Researcher: The surface this nanobody covers is a patch of strands and loops on UPF0237 protein ENN33_10635 from Ignavibacteria, possibly one domain of it.

Target: MEKFPADDSTPASNELAEGRVIITSFGLNEPGIVAAITKSLSEAKCDIQDISQKLMEEFFTMIMIVDITNSPKDFKELQQELKEVAEKLNIKIYLQHEDVFRMMHRL

Starting nanobody: QVQLVESGGGLVQAGGSLRLSCAASGFTFEIWIEAWYRQAPGKEREWVAAIQTWNGYTKYADSVKGRFTISRDNAKNTVYLQMNSLKPEDTAVYYCYVWTFGEYWGQGTQVTVSA

Predicted starting complex, target first:
Amino acid sequence: MEKFPADDSTPASNELAEGRVIITSFGLNEPGIVAAITKSLSEAKCDIQDISQKLMEEFFTMIMIVDITNSPKDFKELQQELKEVAEKLNIKIYLQHEDVFRMMHRL
Amino acid sequence: QVQLVESGGGLVQAGGSLRLSCAASGFTFEIWIEAWYRQAPGKEREWVAAIQTWNGYTKYADSVKGRFTISRDNAKNTVYLQMNSLKPEDTAVYYCYVWTFGEYWGQGTQVTVSA
């Protein structure tokens, strides 16, 4: 009995996500924010390629470059999950396709 | 085009008050963090106060706590800094700062507090 390849039951989950997204989060800086965001991305099998964080006393901004190519979740699913994380933490999280930025540069 | 226009600076006697304004225009995204910074001659620019626009949460540098108040008029897209009990040490150029997918700075307004 032969072993089958990994289950592809969600083969189109990343159709709208080609390459990388930019994730910007901001608000009151508290312990556990980065951990909560990175946990959500890890569970969605996203590859975090870069993190840049800036603190301004009690406020922060964090920009992440994340490759979602191999995620079983699409952009909208990730957006909704991160929105729920943001509401729980009393912060804002915004997702943007990097491809949109590249297209703007070509015009 | 994005613009931040500060106003309300000037010369005031120690113990006096001033109210700074920063009108924001041309932003394509909602403004999320607004702040005031200041820079005295020969010193590094320092943070003074900040506000989260979506919930009104504010924070202040220890040196101004109890004397300065940051506030925002969401309808006018304008942030204010009410400065009371001014001291000569508050003399500086005050800069409006906005964060929304990048940093934006105003040109600054001079505040001079004389003895």

Modeller: Numbering is sequential along each chain, without antibody conventions. All structures and binding outcomes here are computed, not measured. Mutations are in the binder, and the residues they contact are the target's. The baseline is the best design so far.

Researcher: Phe101 in CDR3 rests against target Thr24 and Tyr94. How would Phe101Trp change the interaction?

Modeller: It likely wouldn't change it, so the baseline stays. The mutant's pose is uncertain, leaving the larger ring's contacts unknown.

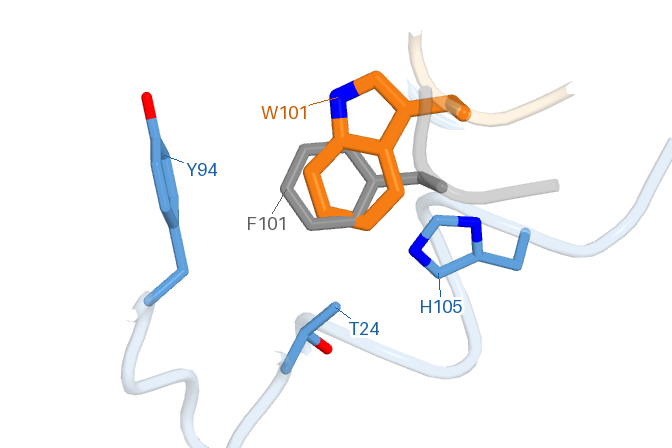
Phe101Trp near target Thr24, Tyr94 and His105, with the old side chain gray, the new one orange and target residues blue. Each close-up shows one of several predicted models, with close polar atoms joined by dashes; some don't hold up in repeat predictions, and the text doesn't count them.

Researcher: CDR2's Lys59 lies against target Glu58 and Phe59, and CDR3's Trp99 against Thr24, Phe26 and Thr61. Would Lys59Trp + Trp99Gln be expected to raise or lower binding?

Modeller: Lower it, most likely. No reliable pose emerges. Polar glutamine may suit the Phe26 patch poorly, but either mutation could be responsible.

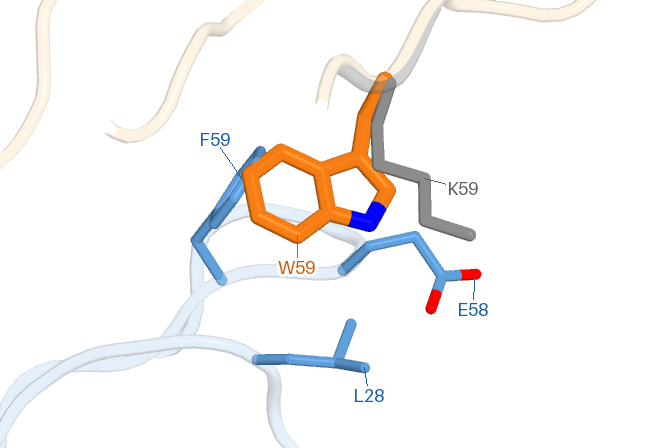
Lys59Trp overlaid on the baseline pose, with target Leu28, Glu58 and Phe59.

Researcher: Phe29 in CDR1 has no steady contact, unlike Lys59. Is Phe29Tyr + Lys59Asn predicted to be the better binder?

Modeller: No, predicted worse, again without a dependable pose. Asparagine lacks lysine's reach and charge, which might matter beside target Glu58.

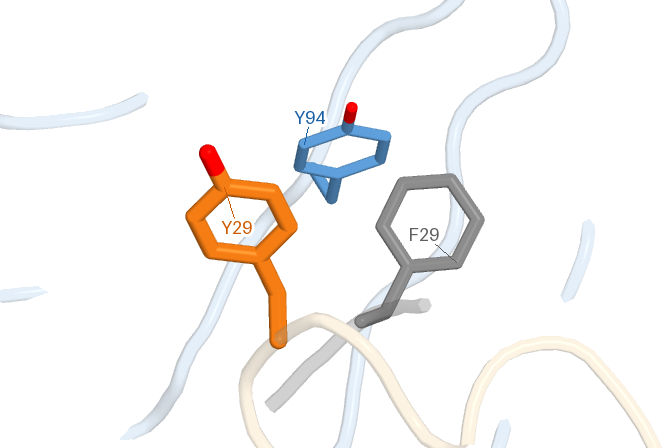
Phe29Tyr overlaid on the baseline pose, with target Tyr94.

Researcher: Ile33 in CDR1 touches target Phe59, as Lys59 does. What would Ile33Leu + Lys59Gly do?

Modeller: Weaken the predicted interaction, with the pose unresolved. Each lysine replacement so far fares worse, hinting that it helps, though none comes alone.

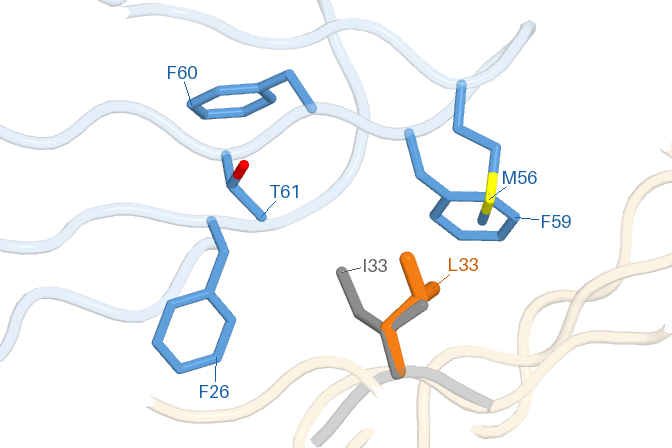
Ile33Leu overlaid on the baseline pose, with target Phe26, Met56 and Phe59.

Researcher: Ile31 in CDR1 makes no lasting contact. Should Ile31Asp raise or lower binding?

Modeller: Raise it, most likely, and it becomes the baseline. Aspartate packs against target Lys92, forms a salt bridge with it and hydrogen bonds to Tyr94. Giving both a carboxylate partner apparently outweighs losing the contact from binder Trp32 to Phe26 and the salt bridge from binder Glu103 to Lys54.

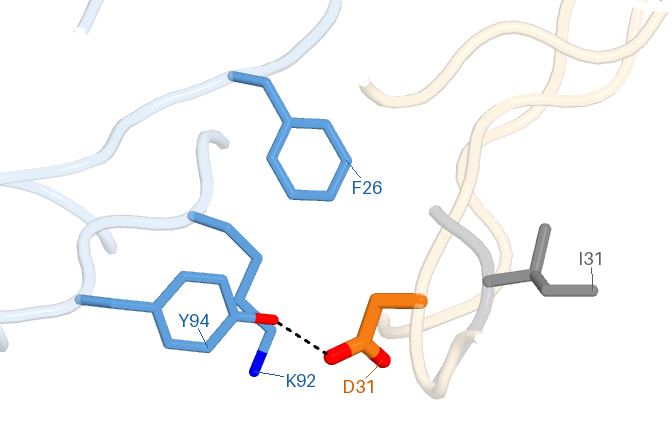
Ile31Asp with target Phe26, Lys92 and Tyr94.

Researcher: Here CDR2's Ala50 touches target Leu28, while Trp99 meets Lys54, Met56, Phe59 and Thr61. Is Ala50Phe + Trp99Met the better binder?

Modeller: Yes, predicted better, and both carry forward. Phe50 covers Leu28 and Phe59, while Met99 fits against Phe26, Met56, Phe59, Phe60 and Thr61. Binder Tyr37 and Tyr97 gain contact with Glu57, though binder Gln52 loses backbone hydrogen bonds to Leu28 and Asn90. A ring and a flexible chain plausibly fill this hydrophobic surface better, but their contributions can't be separated.

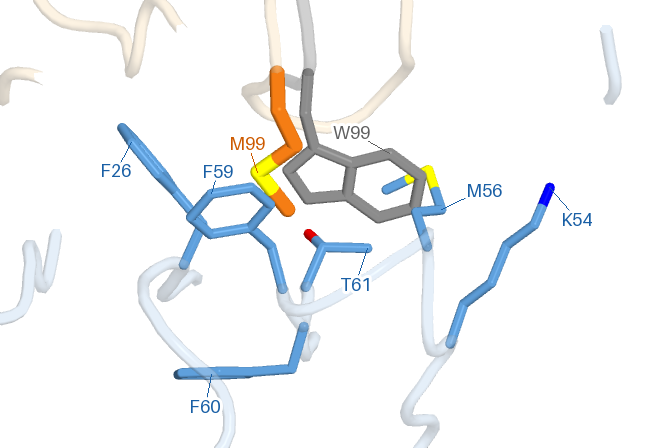
Trp99Met with target Phe26, Lys54, Met56, Phe59, Phe60 and Thr61.

Researcher: Asp31 holds target Lys92 and Tyr94, and Phe101 contacts Thr24, Phe26 and Tyr94. How would Asp31Ile + Phe101Leu affect things?

Modeller: They would weaken predicted binding. Ile31 has no steady partner, and Leu101 only grazes Met56, Thr61, Ile63 and His105. Losing the salt bridge probably contributes, given the earlier gain from aspartate alone.

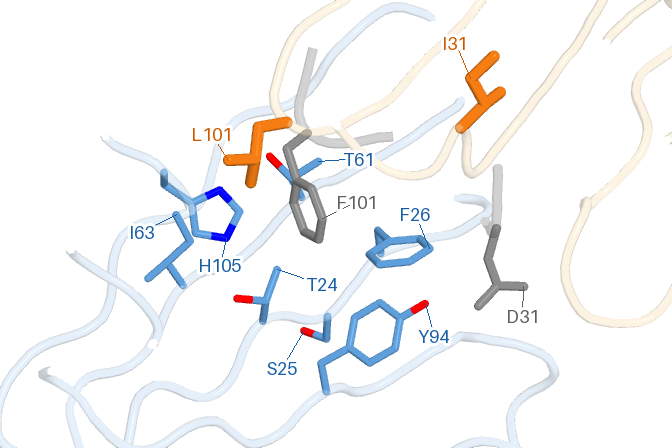
Asp31Ile + Phe101Leu with target Thr24, Phe26, Tyr94 and His105.

Researcher: In CDR3, Thr100 brushes target Phe26, Met56 and Thr61, and Gly102 brushes Met56. Would Thr100Ser + Gly102Arg raise or lower binding?

Modeller: Raise it, most likely, so both join the baseline. Ser100 packs against Phe26 and its backbone hydrogen bonds to Thr61, although binder Met99 leaves Phe60 and Thr61. Dropping threonine's methyl may let the loop settle closer. Arg102 still only skims Met56, so contacts don't explain any part it plays.

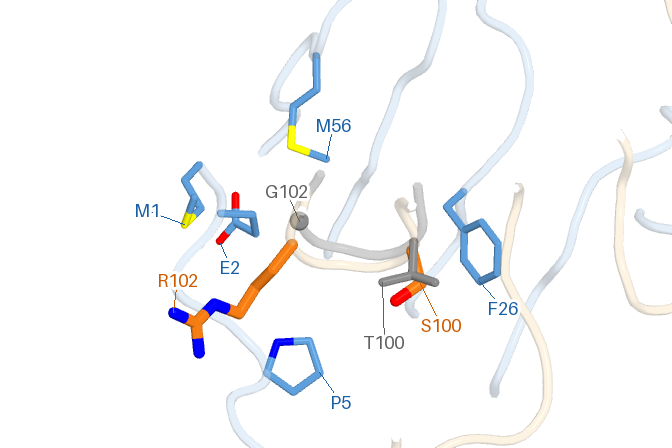
Thr100Ser + Gly102Arg with target Met1, Glu2, Pro5, Phe26 and Met56.

Researcher: Tyr57 in CDR2 leans on target Asn90. Is Tyr57Gly predicted to bind better?

Modeller: No, predicted worse. Glycine keeps no steady contact, suggesting that the ring's cover over this loop residue is useful.

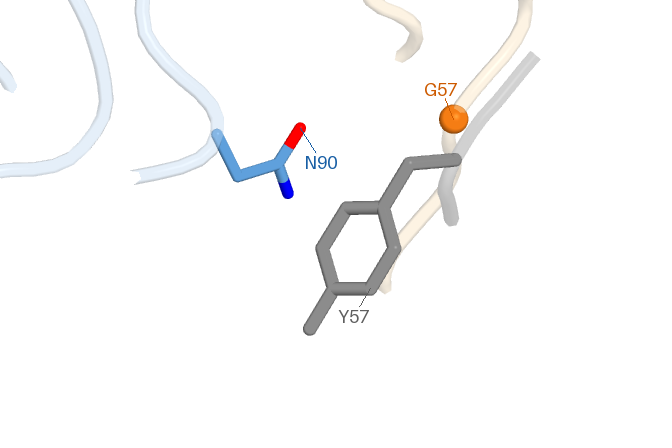
Tyr57Gly with target Asn90.

Researcher: Phe29 still lacks a partner, and Ser100 engages target Phe26 and Thr61. How would Phe29Lys + Ser100Arg change the interaction?

Modeller: They likely wouldn't, and neither is kept. Lys29 finds no partner either. Arg100 retains both contacts and adds packing and a hydrogen bond with Tyr94, while binder Met99 loses Met56. Gains and losses may cancel.

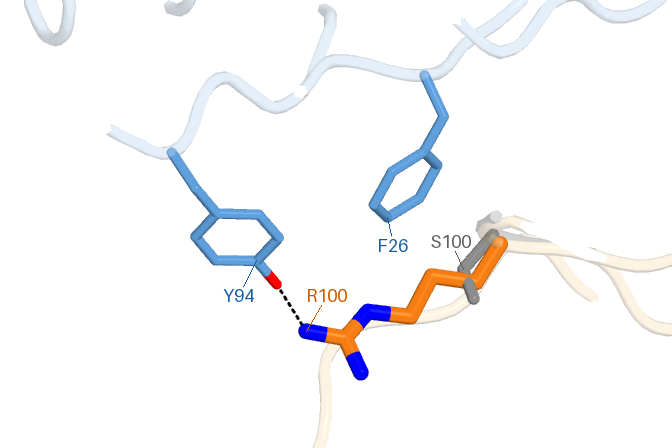
Ser100Arg with target Phe26 and Tyr94.

Researcher: Phe50 covers target Leu28 and Phe59, and Phe101 now touches Thr24. Which way would Phe50Ala + Phe101Arg move binding?

Modeller: Sharply down, by prediction. Ala50 hardly reaches Leu28, Arg101 has no stable contact, and the pose shifts, costing binder Tyr97 its backbone hydrogen bond to Met56. Stripping the cover from Leu28 and Phe59 is a plausible cause, but arginine may share the blame.

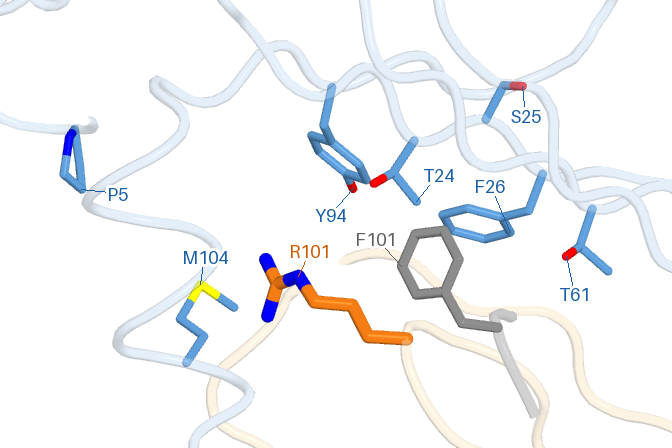
Phe101Arg with target Thr24, Phe26, Thr61 and Tyr94.

Researcher: Thr28 in CDR1 has no regular contact, and Phe101 has its Thr24 contact. Is Thr28His + Phe101Asn the better binder?

Modeller: No, predicted comparable, so the baseline stands. His28 hydrogen bonds to target Met104's backbone and packs against His105, while Asn101 makes only glancing contacts. Either the ring is dispensable or histidine compensates.

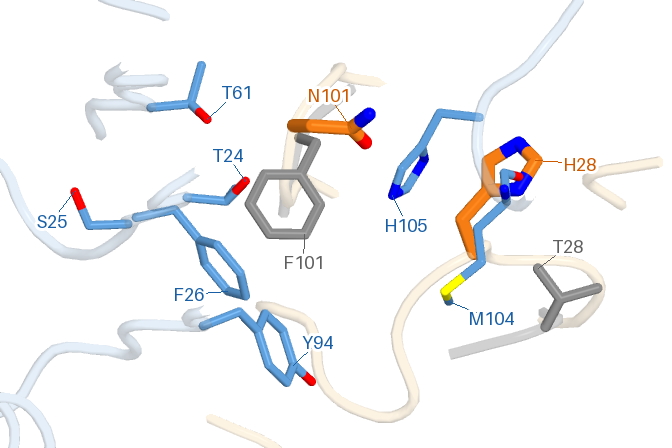
Thr28His + Phe101Asn with target Thr24, Tyr94, Met104 and His105.

Researcher: Back to Tyr57, against target Asn90. What would Tyr57Asn do?

Modeller: Greatly weaken the modelled interaction. Asn57 scarcely meets Asn90. Binder Gln52 loses its hydrogen bond there too, and binder Tyr97 its bond to Met56. The ring may steady the wider interface, though why asparagine costs more than glycine is unclear.

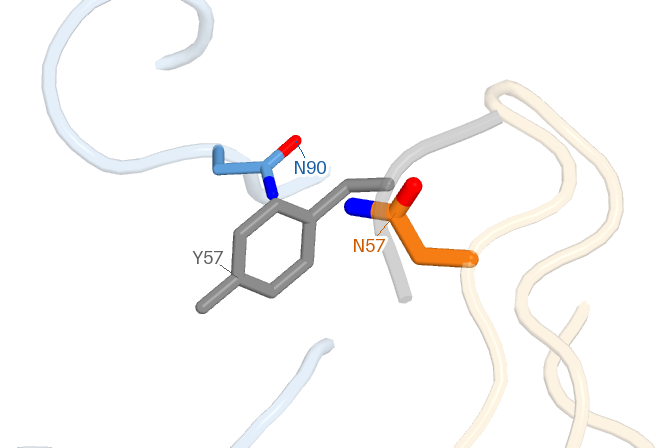
Tyr57Asn with target Asn90.

Researcher: Asn55 in CDR2 hydrogen bonds to target Asn90. Would Asn55Gln be expected to raise or lower binding?

Modeller: Lower it substantially, most likely. The bond disappears and the pose moves, breaking hydrogen bonds from binder Asp31 to Tyr94 and binder Tyr37 to Glu58. The amide is the same, so one extra methylene seems enough to misplace it.

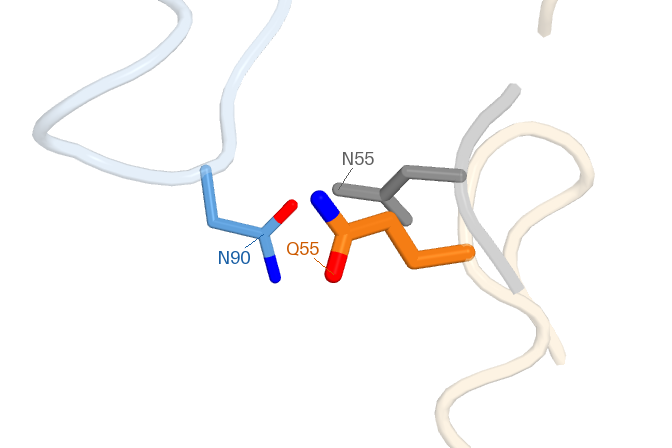
Asn55Gln with target Asn90.

Researcher: Tyr97 in CDR3 hydrogen bonds to target Met56's backbone and lies against Glu57 and Phe59. Is Tyr97Thr predicted to bind better?

Modeller: No, predicted far worse. Thr97 only brushes Met56, and binder Tyr37 loses its bond to Glu58. Threonine has a hydroxyl too, but presumably lacks the reach to place it and the ring to pack.

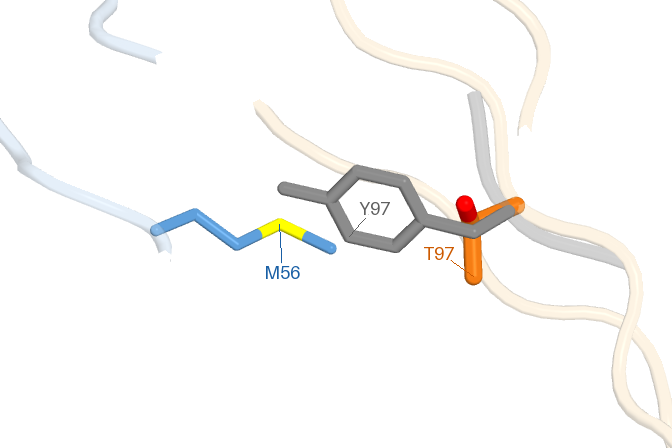
Tyr97Thr with target Met56, the old binder overlaid on the new pose.

Researcher: Asp31 packs against target Lys92 and Tyr94, with a salt bridge and a hydrogen bond respectively. How would Asp31Thr change the interaction?

Modeller: It is predicted to weaken it severely, with no trustworthy pose. Neutral threonine cannot form a salt bridge, which supports the idea that charge matters here.

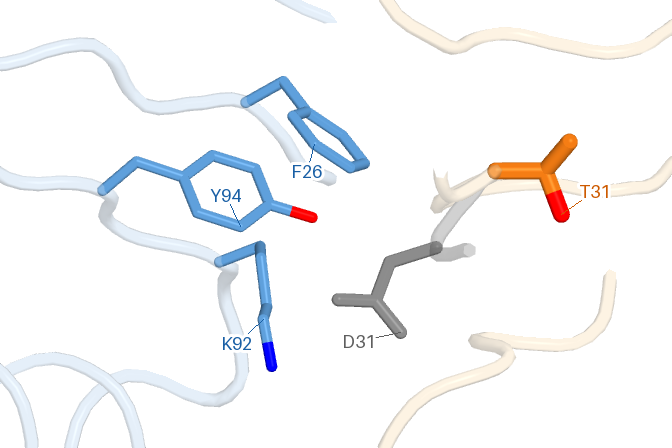
Asp31Thr overlaid on the baseline pose, with target Phe26, Lys92 and Tyr94.

Researcher: Ile33 now spans target Phe26, Gly27 and Phe59, and Phe101 meets Thr24. Should Ile33Val + Phe101Thr raise or lower binding?

Modeller: Lower it a great deal, most likely. Val33 keeps only Phe59, Thr101 still touches Thr24, and binder Tyr97 loses its bond to Met56. The shorter valine may leave a gap over Phe26, though neither mutation is isolated.

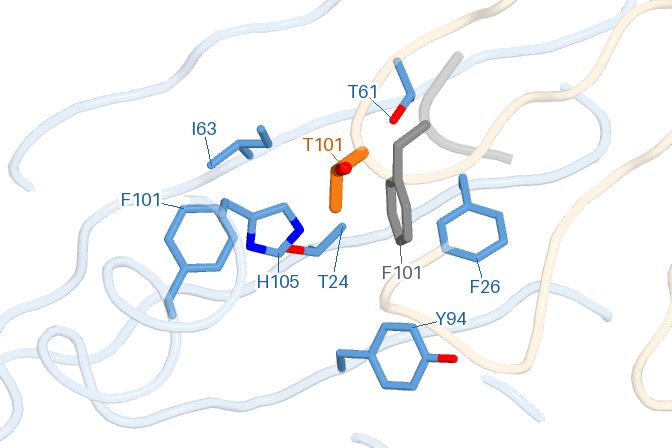
Phe101Thr with target Thr24, Phe26, Tyr94 and His105.

Researcher: Tyr57 rests on target Asn90, and Ser100 contacts Phe26 and Thr61. Is Tyr57Asn + Ser100Asn the better binder?

Modeller: No, predicted worse, though less so than Tyr57Asn alone. Asn57 now hydrogen bonds to Asn90, and Asn100 preserves serine's contacts. Ser100Asn seems to soften the loss, for reasons its own contacts don't reveal.

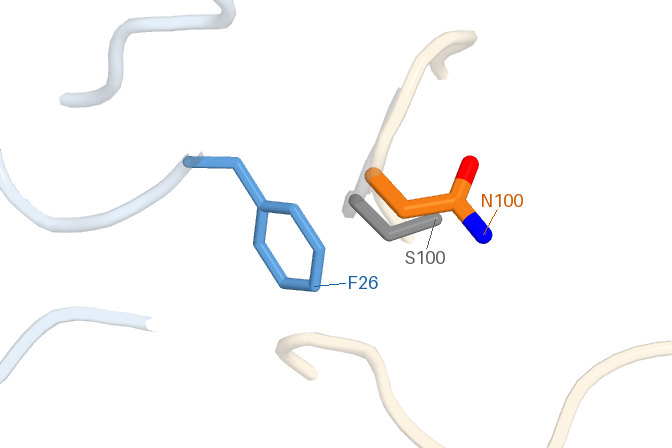
Ser100Asn with target Phe26.

Researcher: And how would Tyr57Glu, replacing that ring on target Asn90, change the interaction?

Modeller: It would be expected to weaken it. Glu57 in the binder hydrogen bonds to Asn90, but binder Ala35 loses Phe59, and binder Tyr97 and Met99 lose their hold on Met56. A polar bond apparently cannot replace the ring's packing.

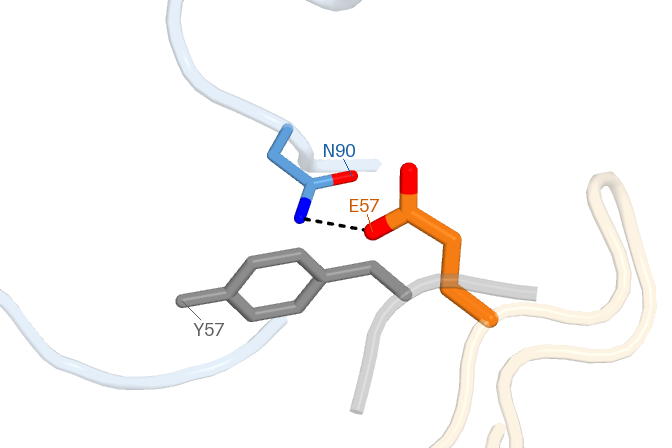
Tyr57Glu with target Asn90.

Researcher: Which design is best overall?

Modeller: The one carrying Ile31Asp + Ala50Phe + Trp99Met + Thr100Ser + Gly102Arg. It is predicted to bind far better than the start, with a confidently modelled interface.

Final nanobody: QVQLVESGGGLVQAGGSLRLSCAASGFTFEDWIEAWYRQAPGKEREWVAFIQTWNGYTKYADSVKGRFTISRDNAKNTVYLQMNSLKPEDTAVYYCYVMSFREYWGQGTQVTVSA

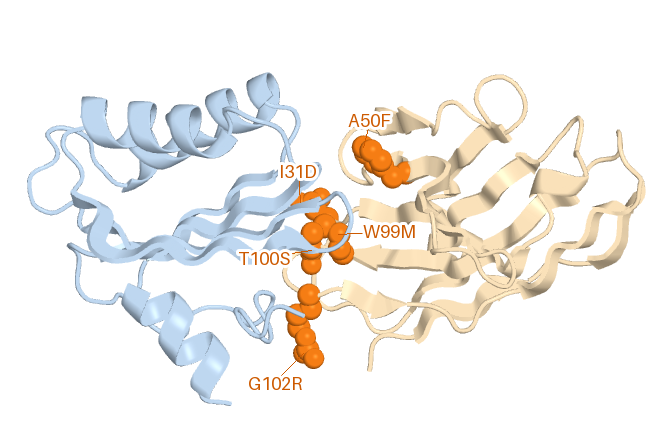
The final complex, with the target pale blue, the binder pale orange and side chains that differ from the start as orange spheres.

Researcher: What does this target want from a binder?

Modeller: The predictions favor hydrophobic cover over target Phe26, Leu28, Met56 and Phe59, supplied by binder Ile33, Phe50 and Met99, although those positions only change in pairs. Binder Ser100 adds a backbone bond to Thr61 that other side chains can also keep.

Single mutations give firmer evidence around that core. They favor an acidic side chain at binder position 31 for target Lys92 and Tyr94, a short amide at 55 and a tyrosine ring at 57 for target Asn90, and tyrosine at 97 to reach target Met56's backbone. In the framework, binder Tyr37 hydrogen bonds to target Glu58 and binder Arg45 pairs with target Glu57, though neither is varied.

On the binder, avoid neutralizing Asp31, lengthening Asn55 or shrinking Tyr57 and Tyr97, and be wary of trimming Ile33 or Phe50. Extra contacts at the edge, as with His28 or Arg100, bring no predicted gain in the combinations tried.